How does a small helical protein grip a surface where greasy side chains lie among charged ones? This site on TssJ, a type VI secretion system lipoprotein from Cystobacterineae, mixes valines and prolines with several arginines, mostly on loops and strands. A binder must cover nonpolar surface while accommodating polar groups that would otherwise face water. The candidate here is a 78-residue minibinder. Every structure and change in binding described is computed, not measured.

Target sequence: MRTLQSLSRAVTCPRWFFLIAAVLATGCVKRVAQQCETPPPFYVVLDVSEQVNPDPRGRSLPTVVRVIQLKDSARLERASFRDLWSRADELLKDDLLQSSEFVAAPGQTNQRWLQRDPKAHFVLTMGHFRQPLGYSWRTVAVLPPVPEAQCVERPAGGDLGPPKRGDQELRYRLQGYQIDLMLQPPVSSWAPEPSQQPSPGVTPEPRRGA

Starting binder: SDFKKEMTEDERYMYDVLKKHGIDDELVDAFFEAKASLKRQGIDIPLSKLLDAIAEYRFKLDNGEKVDYSEFSKVLLQ

Modelled complex:
């Protein structure tokens, strides 16, 4: 008895293709198909201890820092210091979207706007320390997806001034042979206080108005 | 003409920081000139490698070792 198969095929083939194609086309066109082509930039702050990257006599040295935008972080799982500093392109392949360098001077703050790659979901930040121990020489931050309302029409040109409320900011502390991502403002004064920086948005006067 | 005119912003900042922190002027200048000379030949030595070399040779000078500054291009190519 196989009469049911003929009726099912006749009814399913023409209407199902139409309904399935319409649903897929509608779903793909509406929301999921559009990626923000021009995400807003993000702000990087390196807060550098007076006691960073010491030489054998304990004198601090400047440190080169790389900020690497990544599609995916999985290839970092067993990446050595030497692999990432010498052969990042070979190791990370198409996950490596952009690489930017900063000089981290003892006791100084170095800060810069970076253009965000549309495909960037992670930021690897690493210091070229003289004694890289364990994983303390690097850190990985997640970049949240850009909401459609925050997508810009054109890349921001020139100097953007200080970050404002709502701007994406990544703050790092460098000391000794380590770099740490600082994510939280300090809690109240009767809590153990001290390592976190406050949130971004320090300056009310944007340069753009000039 | 001289290497100071050819510096990027990051190279200038590194150079100024090294001078401010009392690293021997001749040592810093010789390494930055070596980097600039290699760059004119199409070899762009990373700042991280330049800094490692400067730190190493500062330690050699601190220990009384004699240093041949004319060899710094070879040092950076290692």
């Amino acid at each position: 008895m196989r009469t049911l198969q003929s009726l099912s095929r006749a009814v399913t083939c023409p209407r199902w293709f139409f309904l399935i194609a319409a649903v897929l086309a509608t779903g793909c066109v509406k929301r999921v198909a559009q990626q923000c082509e021009t995400p807003p930039p993000f702000y990087v702050v390196l807060d550098v201890s007076e006691q960073v990257n010491p030489d054998p006599r304990g004198r601090s040295l400047p440190t080169v820092v790389r900020v690497i935008q990544l599609k995916d972080s999985a290839r970092l799982e067993r990446a050595s210091f030497r692999d990432l500093w010498s052969r990042a392109d070979e190791l990370l392949k198409d996950d490596l979207l952009q690489s930017s360098e900063f000089v981290a001077a003892p006791g100084q703050t170095n800060q810069r706007w970076l253009q965000r790659d549309p495909k960037a979901h992670f930021v690897l930040t690493m210091g070229h320390f003289r004694q890289p121990l364990g994983y303390s020489w690097r850190t990985v931050a997640v970049l949240p997806p850009v909401p459609e309302a925050q997508c810009v029409e054109r890349p921001a040109g020139g100097d953007l001034g200080p970050p404002k409320r709502g701007d994406q900011e990544l703050r790092y502390r460098l000391q000794g042979y380590q770099i740490d991502l600082m994510l939280q403002p300090p809690v109240s004064s009767w809590a153990p206080e001290p390592s976190q920086q406050p949130s971004p948005g320090v300056t009310p006067e944007p340069r753009r108005g000039a | 003409s001289d290497f100071k005119k050819e510096m990027t912003e990051d190279e200038r900042y590194m150079y100024d920081v090294l001078k401010k922190h009392g690293i021997d002027d001749e040592l810093v200048d010789a390494f930055f000139e070596a980097k600039a000379s290699l760059k004119r030949q199409g070899i762009d030595i990373p700042l991280s490698k330049l800094l490692d070399a400067i730190a190493e040779y500062r330690f050699k000078l601190d220990n009384g070792e004699k240093v041949d500054y004319s060899e710094f291009s070879k040092v950076l190519l290692q």

Each round edits the parent sequence, meaning the best design so far.

Is the F59W variant at least as good as the parent sequence? No, it is predicted to fall far short. Binder Phe59, on helix 3, rests against target Pro56. With tryptophan there, no reliable bound arrangement emerges. The larger ring may not fit, but there are no contacts to confirm this.

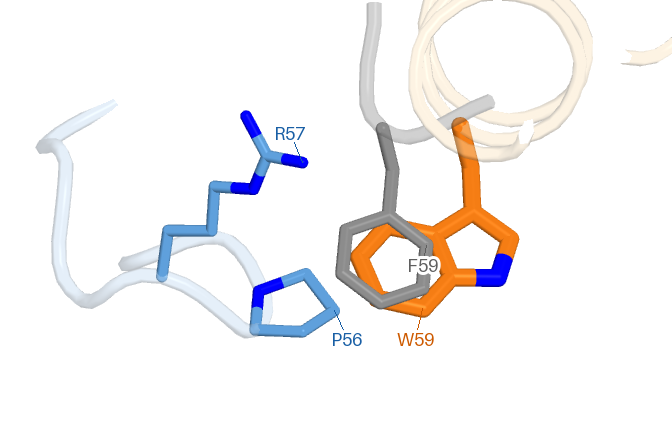
F59W, with the old side chain in gray, the new one in orange, and target Pro56 and Arg57 in blue. Only one of the repeated predictions is pictured each time, with dashes for its possible hydrogen bonds; some don't hold up in repeat predictions, and the text doesn't count them.

Does F59E make this a weaker binder? No, a much stronger one in the prediction. Glutamate keeps the contact with target Pro56 and adds a salt bridge to target Arg130. Elsewhere, binder Leu51 reaches target Thr63, while binder Asn63 loses its hydrogen bond to target Arg57. The likely advantage is that glutamate's carbons still cover the proline while its tip pairs with a positive charge. F59E is carried forward.

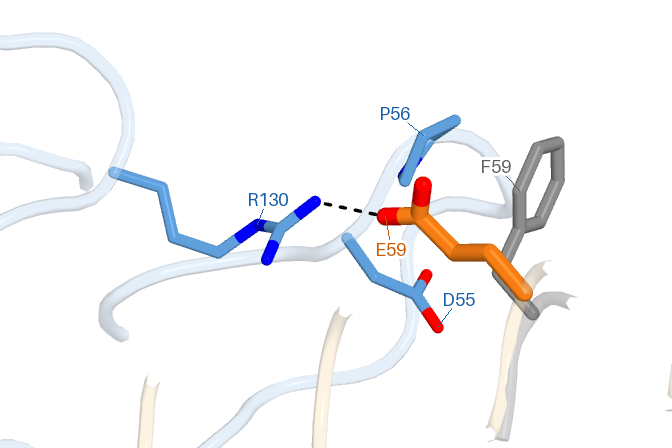
F59E beside target Asp55, Pro56 and Arg130.

Is it true that R58Q would impair recognition of the target? No, predicted recognition holds about steady. On helix 3, binder Arg58 forms a salt bridge with target Asp55 but sits near the positive charge of target Arg59. Glutamine still leans on that arginine and removes both the attraction and the repulsion, which may cancel. The parent sequence stands.

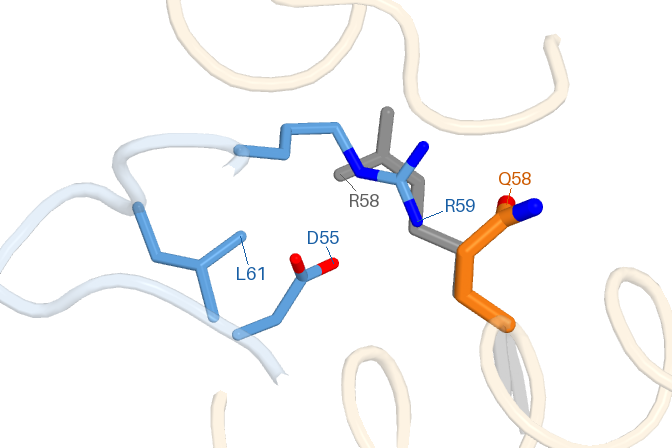
R58Q with target Asp55, Arg59 and Leu61.

Does D52L improve binding? No, it makes predicted binding far worse. Binder Asp52, on helix 3, hydrogen-bonds to target His128. Leucine touches the same histidine but cannot make that bond, suggesting that nonpolar contact is a poor substitute for a polar partner here.

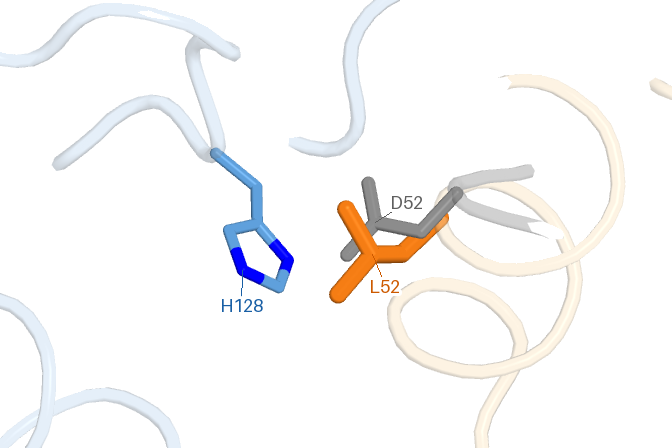
D52L next to target His128.

Do M14L and D52L together confer improved recognition? No, modelled recognition worsens sharply. Binder Met14, on helix 1, spans target Pro62 and Val103, whereas leucine reaches only the valine. The hydrogen bond to target His128 disappears again, and new ones to target Gln108, Glu101 and Arg66 do not rescue the design. Since D52L is costly alone, the effect of M14L remains uncertain.

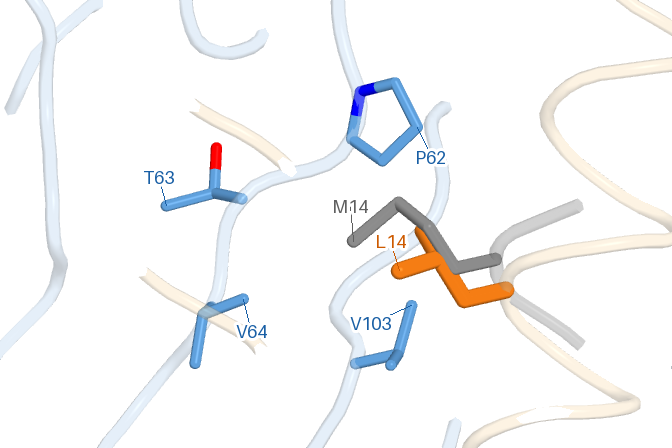
M14L among target Pro62, Thr63, Val64 and Val103.

Does a variant with L51K and D52E match the parent sequence? No, it is predicted to fall well below it. These helix 3 edits leave no dependable model of the complex. Beforehand, binder Leu51 lies against target Pro62 and Thr63, and binder Asp52 bonds to target His128. Lysine may bury a charge, or the longer glutamate may misplace the hydrogen bond, but this round cannot separate the two.

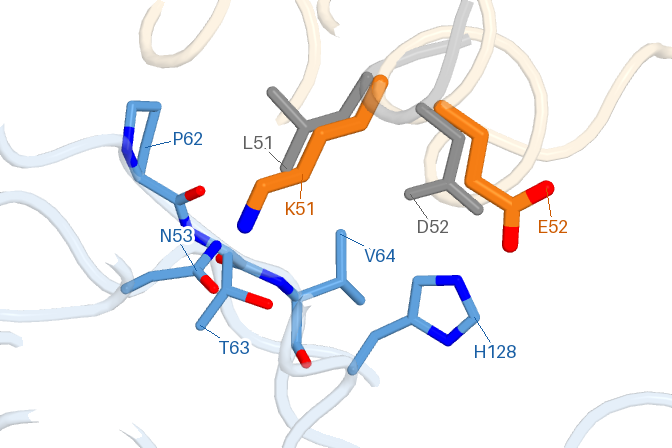
L51K and D52E laid onto the parent's pose, near target Pro62, Thr63, Val64 and His128.

Does N63E weaken the binder? No, computed binding is essentially unchanged. In the parent sequence, Asn63 on helix 3 only grazes target Arg57, and glutamate finds no lasting partner. An added negative charge apparently offers little unless it is placed to meet an arginine. The edit is not kept.

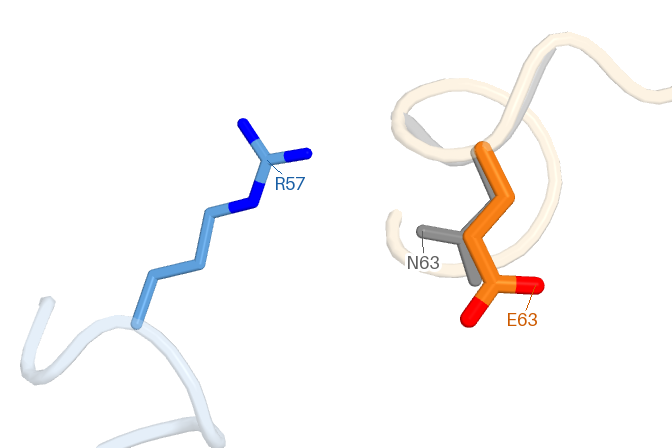
N63E near target Arg57.

Would L47F impair recognition? Yes, the prediction is a large loss. Binder Leu47, on helix 3, brushes target Val64 and Val103, and phenylalanine makes similarly faint contact with target Val64 and Glu101. However, binder Met14 and Leu51 both lose target Pro62, and binder Ser48 loses target Val64. The bulky ring plausibly pushes other interface residues out of position.

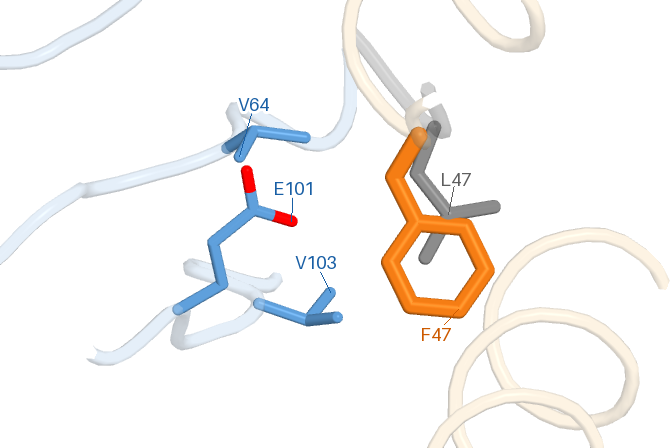
L47F with target Val64, Glu101 and Val103.

Does D62V improve binding to the target? No, binding is expected to be much worse. Although near target Asp55, binder Asp62 on helix 3 forms salt bridges with target Arg57 and Arg59, plus a backbone hydrogen bond with the former. The valine variant cannot be placed on the target with confidence, probably because it lacks the charge that holds this loop.

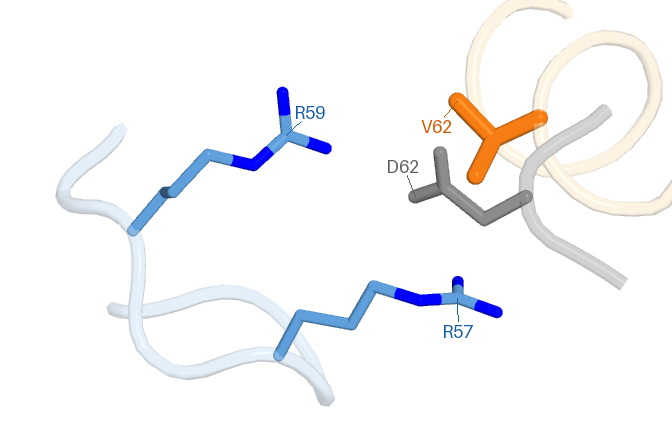
D62V beside target Arg57 and Arg59.

Do L51S and R58W confer better recognition? No, predicted recognition deteriorates greatly. Binder Ser51 only skims target Pro62 and Val64, while binder Trp58 trades target Asp55 and Arg59 for target Leu61. Binder Met14 also loses target Pro62, and binder Glu59 loses target Pro56 and Arg130. The interface seems to loosen broadly, though neither edit can be blamed alone.

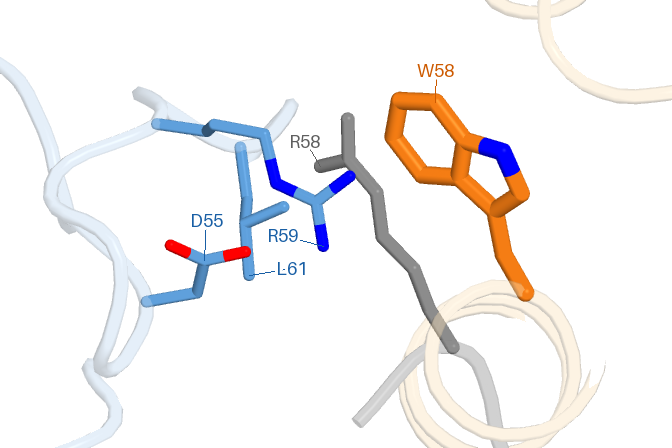
R58W with target Asp55, Arg59 and Leu61.

Does a variant with M14R and K20A clear the bar set by the parent sequence? No, in the prediction it misses by a wide margin. Binder Met14 covers target Pro62 and Val103, whereas binder Lys20, also on helix 1, hardly reaches target Gln108. The variant has no trustworthy pose. A charge forced onto the nonpolar patch is the likelier cause, but the paired edits leave that unproven.

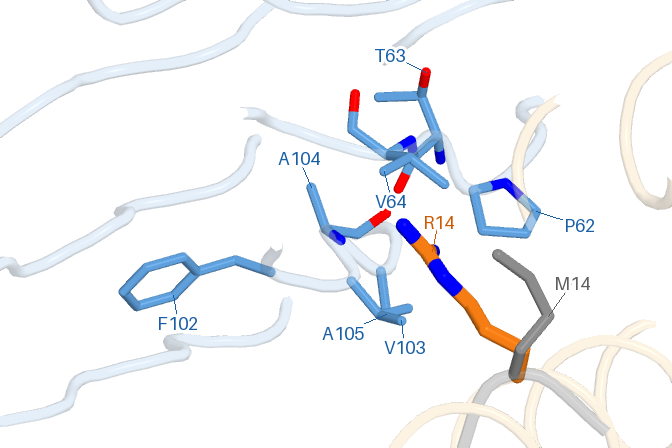
M14R laid onto the parent's pose, with target residues including Pro62, Val64 and Val103.

Does Y13V make the binder weaker? No, it is predicted to bind more strongly. On helix 1, valine touches target Val103 and Ala105, just as tyrosine does. Nearby, binder Asp10 gains contact with target Phe102 and Val103, including a hydrogen bond to the valine's backbone. The smaller side chain may let this end of the helix settle against the strand, outweighing contacts lost with target Pro106, Val64 and Thr63. Y13V joins the parent sequence.

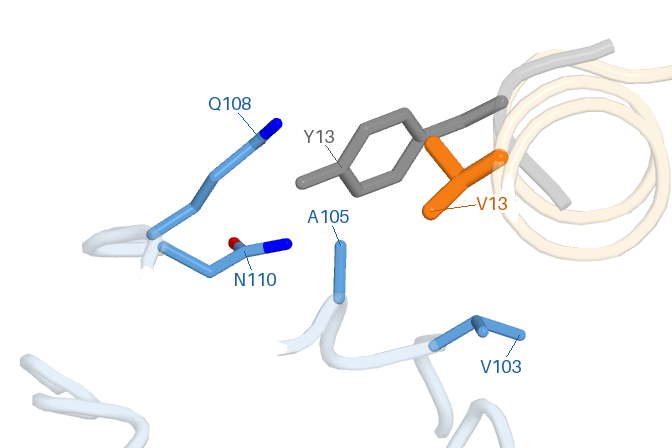
Y13V near target Val103, Ala105, Gln108 and Asn110.

Is it true that K20H with I23E would impair recognition? No, modelled recognition stays about level. Binder Lys20 gives up its marginal contact with target Gln108, and binder Ile23, in a loop, gives up target Arg59. Neither replacement engages the target steadily. Binder Asp62 gains a salt bridge to target Arg57 and no longer crowds target Asp55, which may compensate. Neither edit is retained.

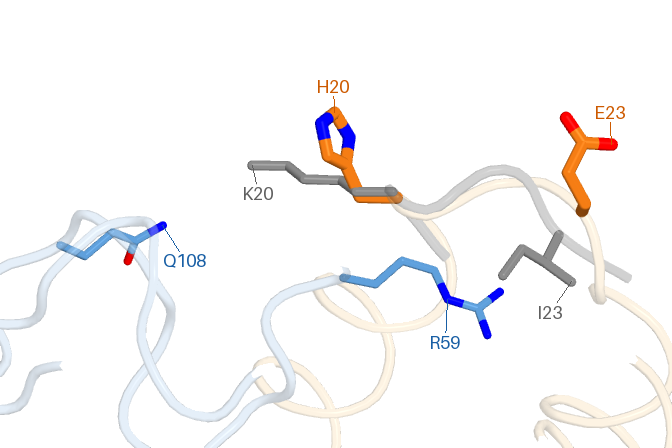
I23E and K20H with target Arg59 and Gln108.

Do D10N and R58Q improve binding? Yes, predicted binding improves. On helix 1, binder Asn10 gives up aspartate's salt bridge to target Arg112 and hydrogen-bonds to the backbone of target Glu101 instead of Val103, still lying along the strand. Binder Gln58 rests against target Arg59 without repelling it, and binder His21 and Ile23 pick up target Pro106 and Leu61, respectively. R58Q alone is neutral in an earlier parent sequence, which hints at a role for D10N without isolating it. Both edits are carried forward.

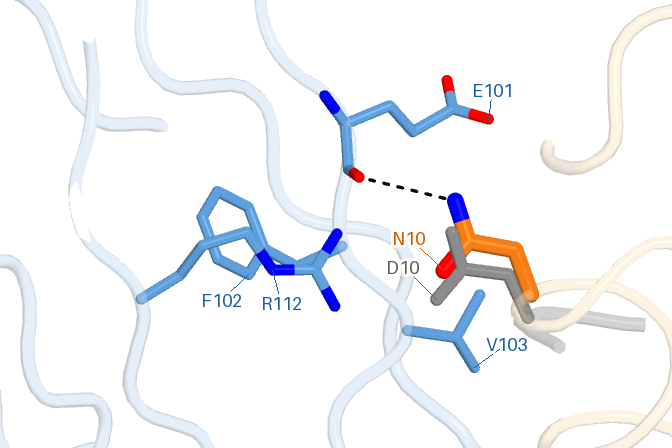
D10N alongside target Glu101, Phe102, Val103 and Arg112.

Does V17A confer improved recognition? No, computed recognition is about the same. On helix 1, alanine keeps valine's contacts with target Pro62 and Ala105 but loses target Pro106. Binder Ser48 gains target Val64, while binder Met14 slips off target Pro62. The contacts do not clearly explain why this costs so little. Valine stays.

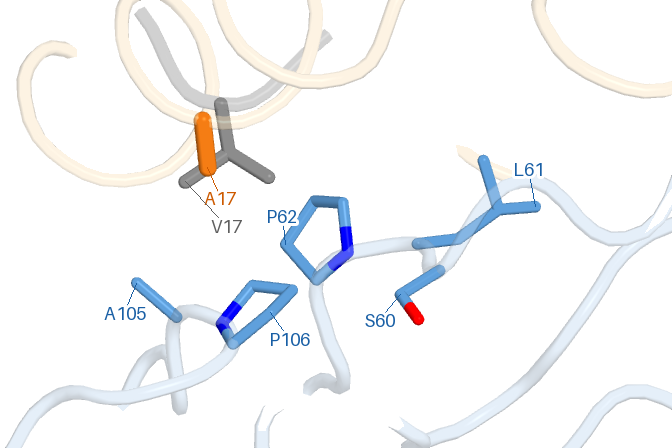
V17A with target Pro62, Ala105 and Pro106.

The best design overall carries D10N, Y13V, R58Q and F59E. It is predicted to bind far better than the start, with a confidently modelled interface.

Final binder: SDFKKEMTENERVMYDVLKKHGIDDELVDAFFEAKASLKRQGIDIPLSKLLDAIAEYQEKLDNGEKVDYSEFSKVLLQ

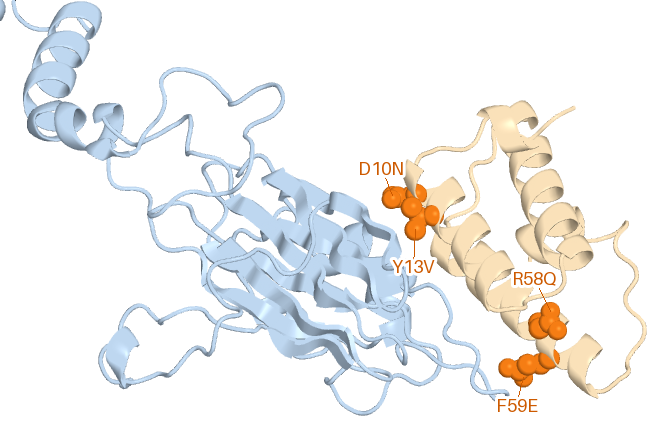
The final complex, with the target in pale blue, the binder in pale orange, and side chains that differ from the start as orange spheres.

The predictions favor a nonpolar center, with binder Val13, Met14, Val17, Leu18 and Leu51 covering the patch around target Pro62 and Val103. Compact side chains suit parts of it: valine outperforms tyrosine at binder position 13, and alanine is tolerated at 17.

Around that center, they favor well-placed acids: binder Asp52 for target His128, binder Glu59 for target Arg130, and binder Asp62 for target Arg57 and Arg59. Neutral amides at binder positions 10 and 58 are favored as a pair, while positions 20, 23 and 63 tolerate the changes tried. The predictions argue against aromatic bulk at binder positions 47 and 59, and against nonpolar replacements for the acids at 52 and 62. On the weaker evidence of paired edits, they also discourage a positive charge at 14 or 51 and a small polar side chain at 51.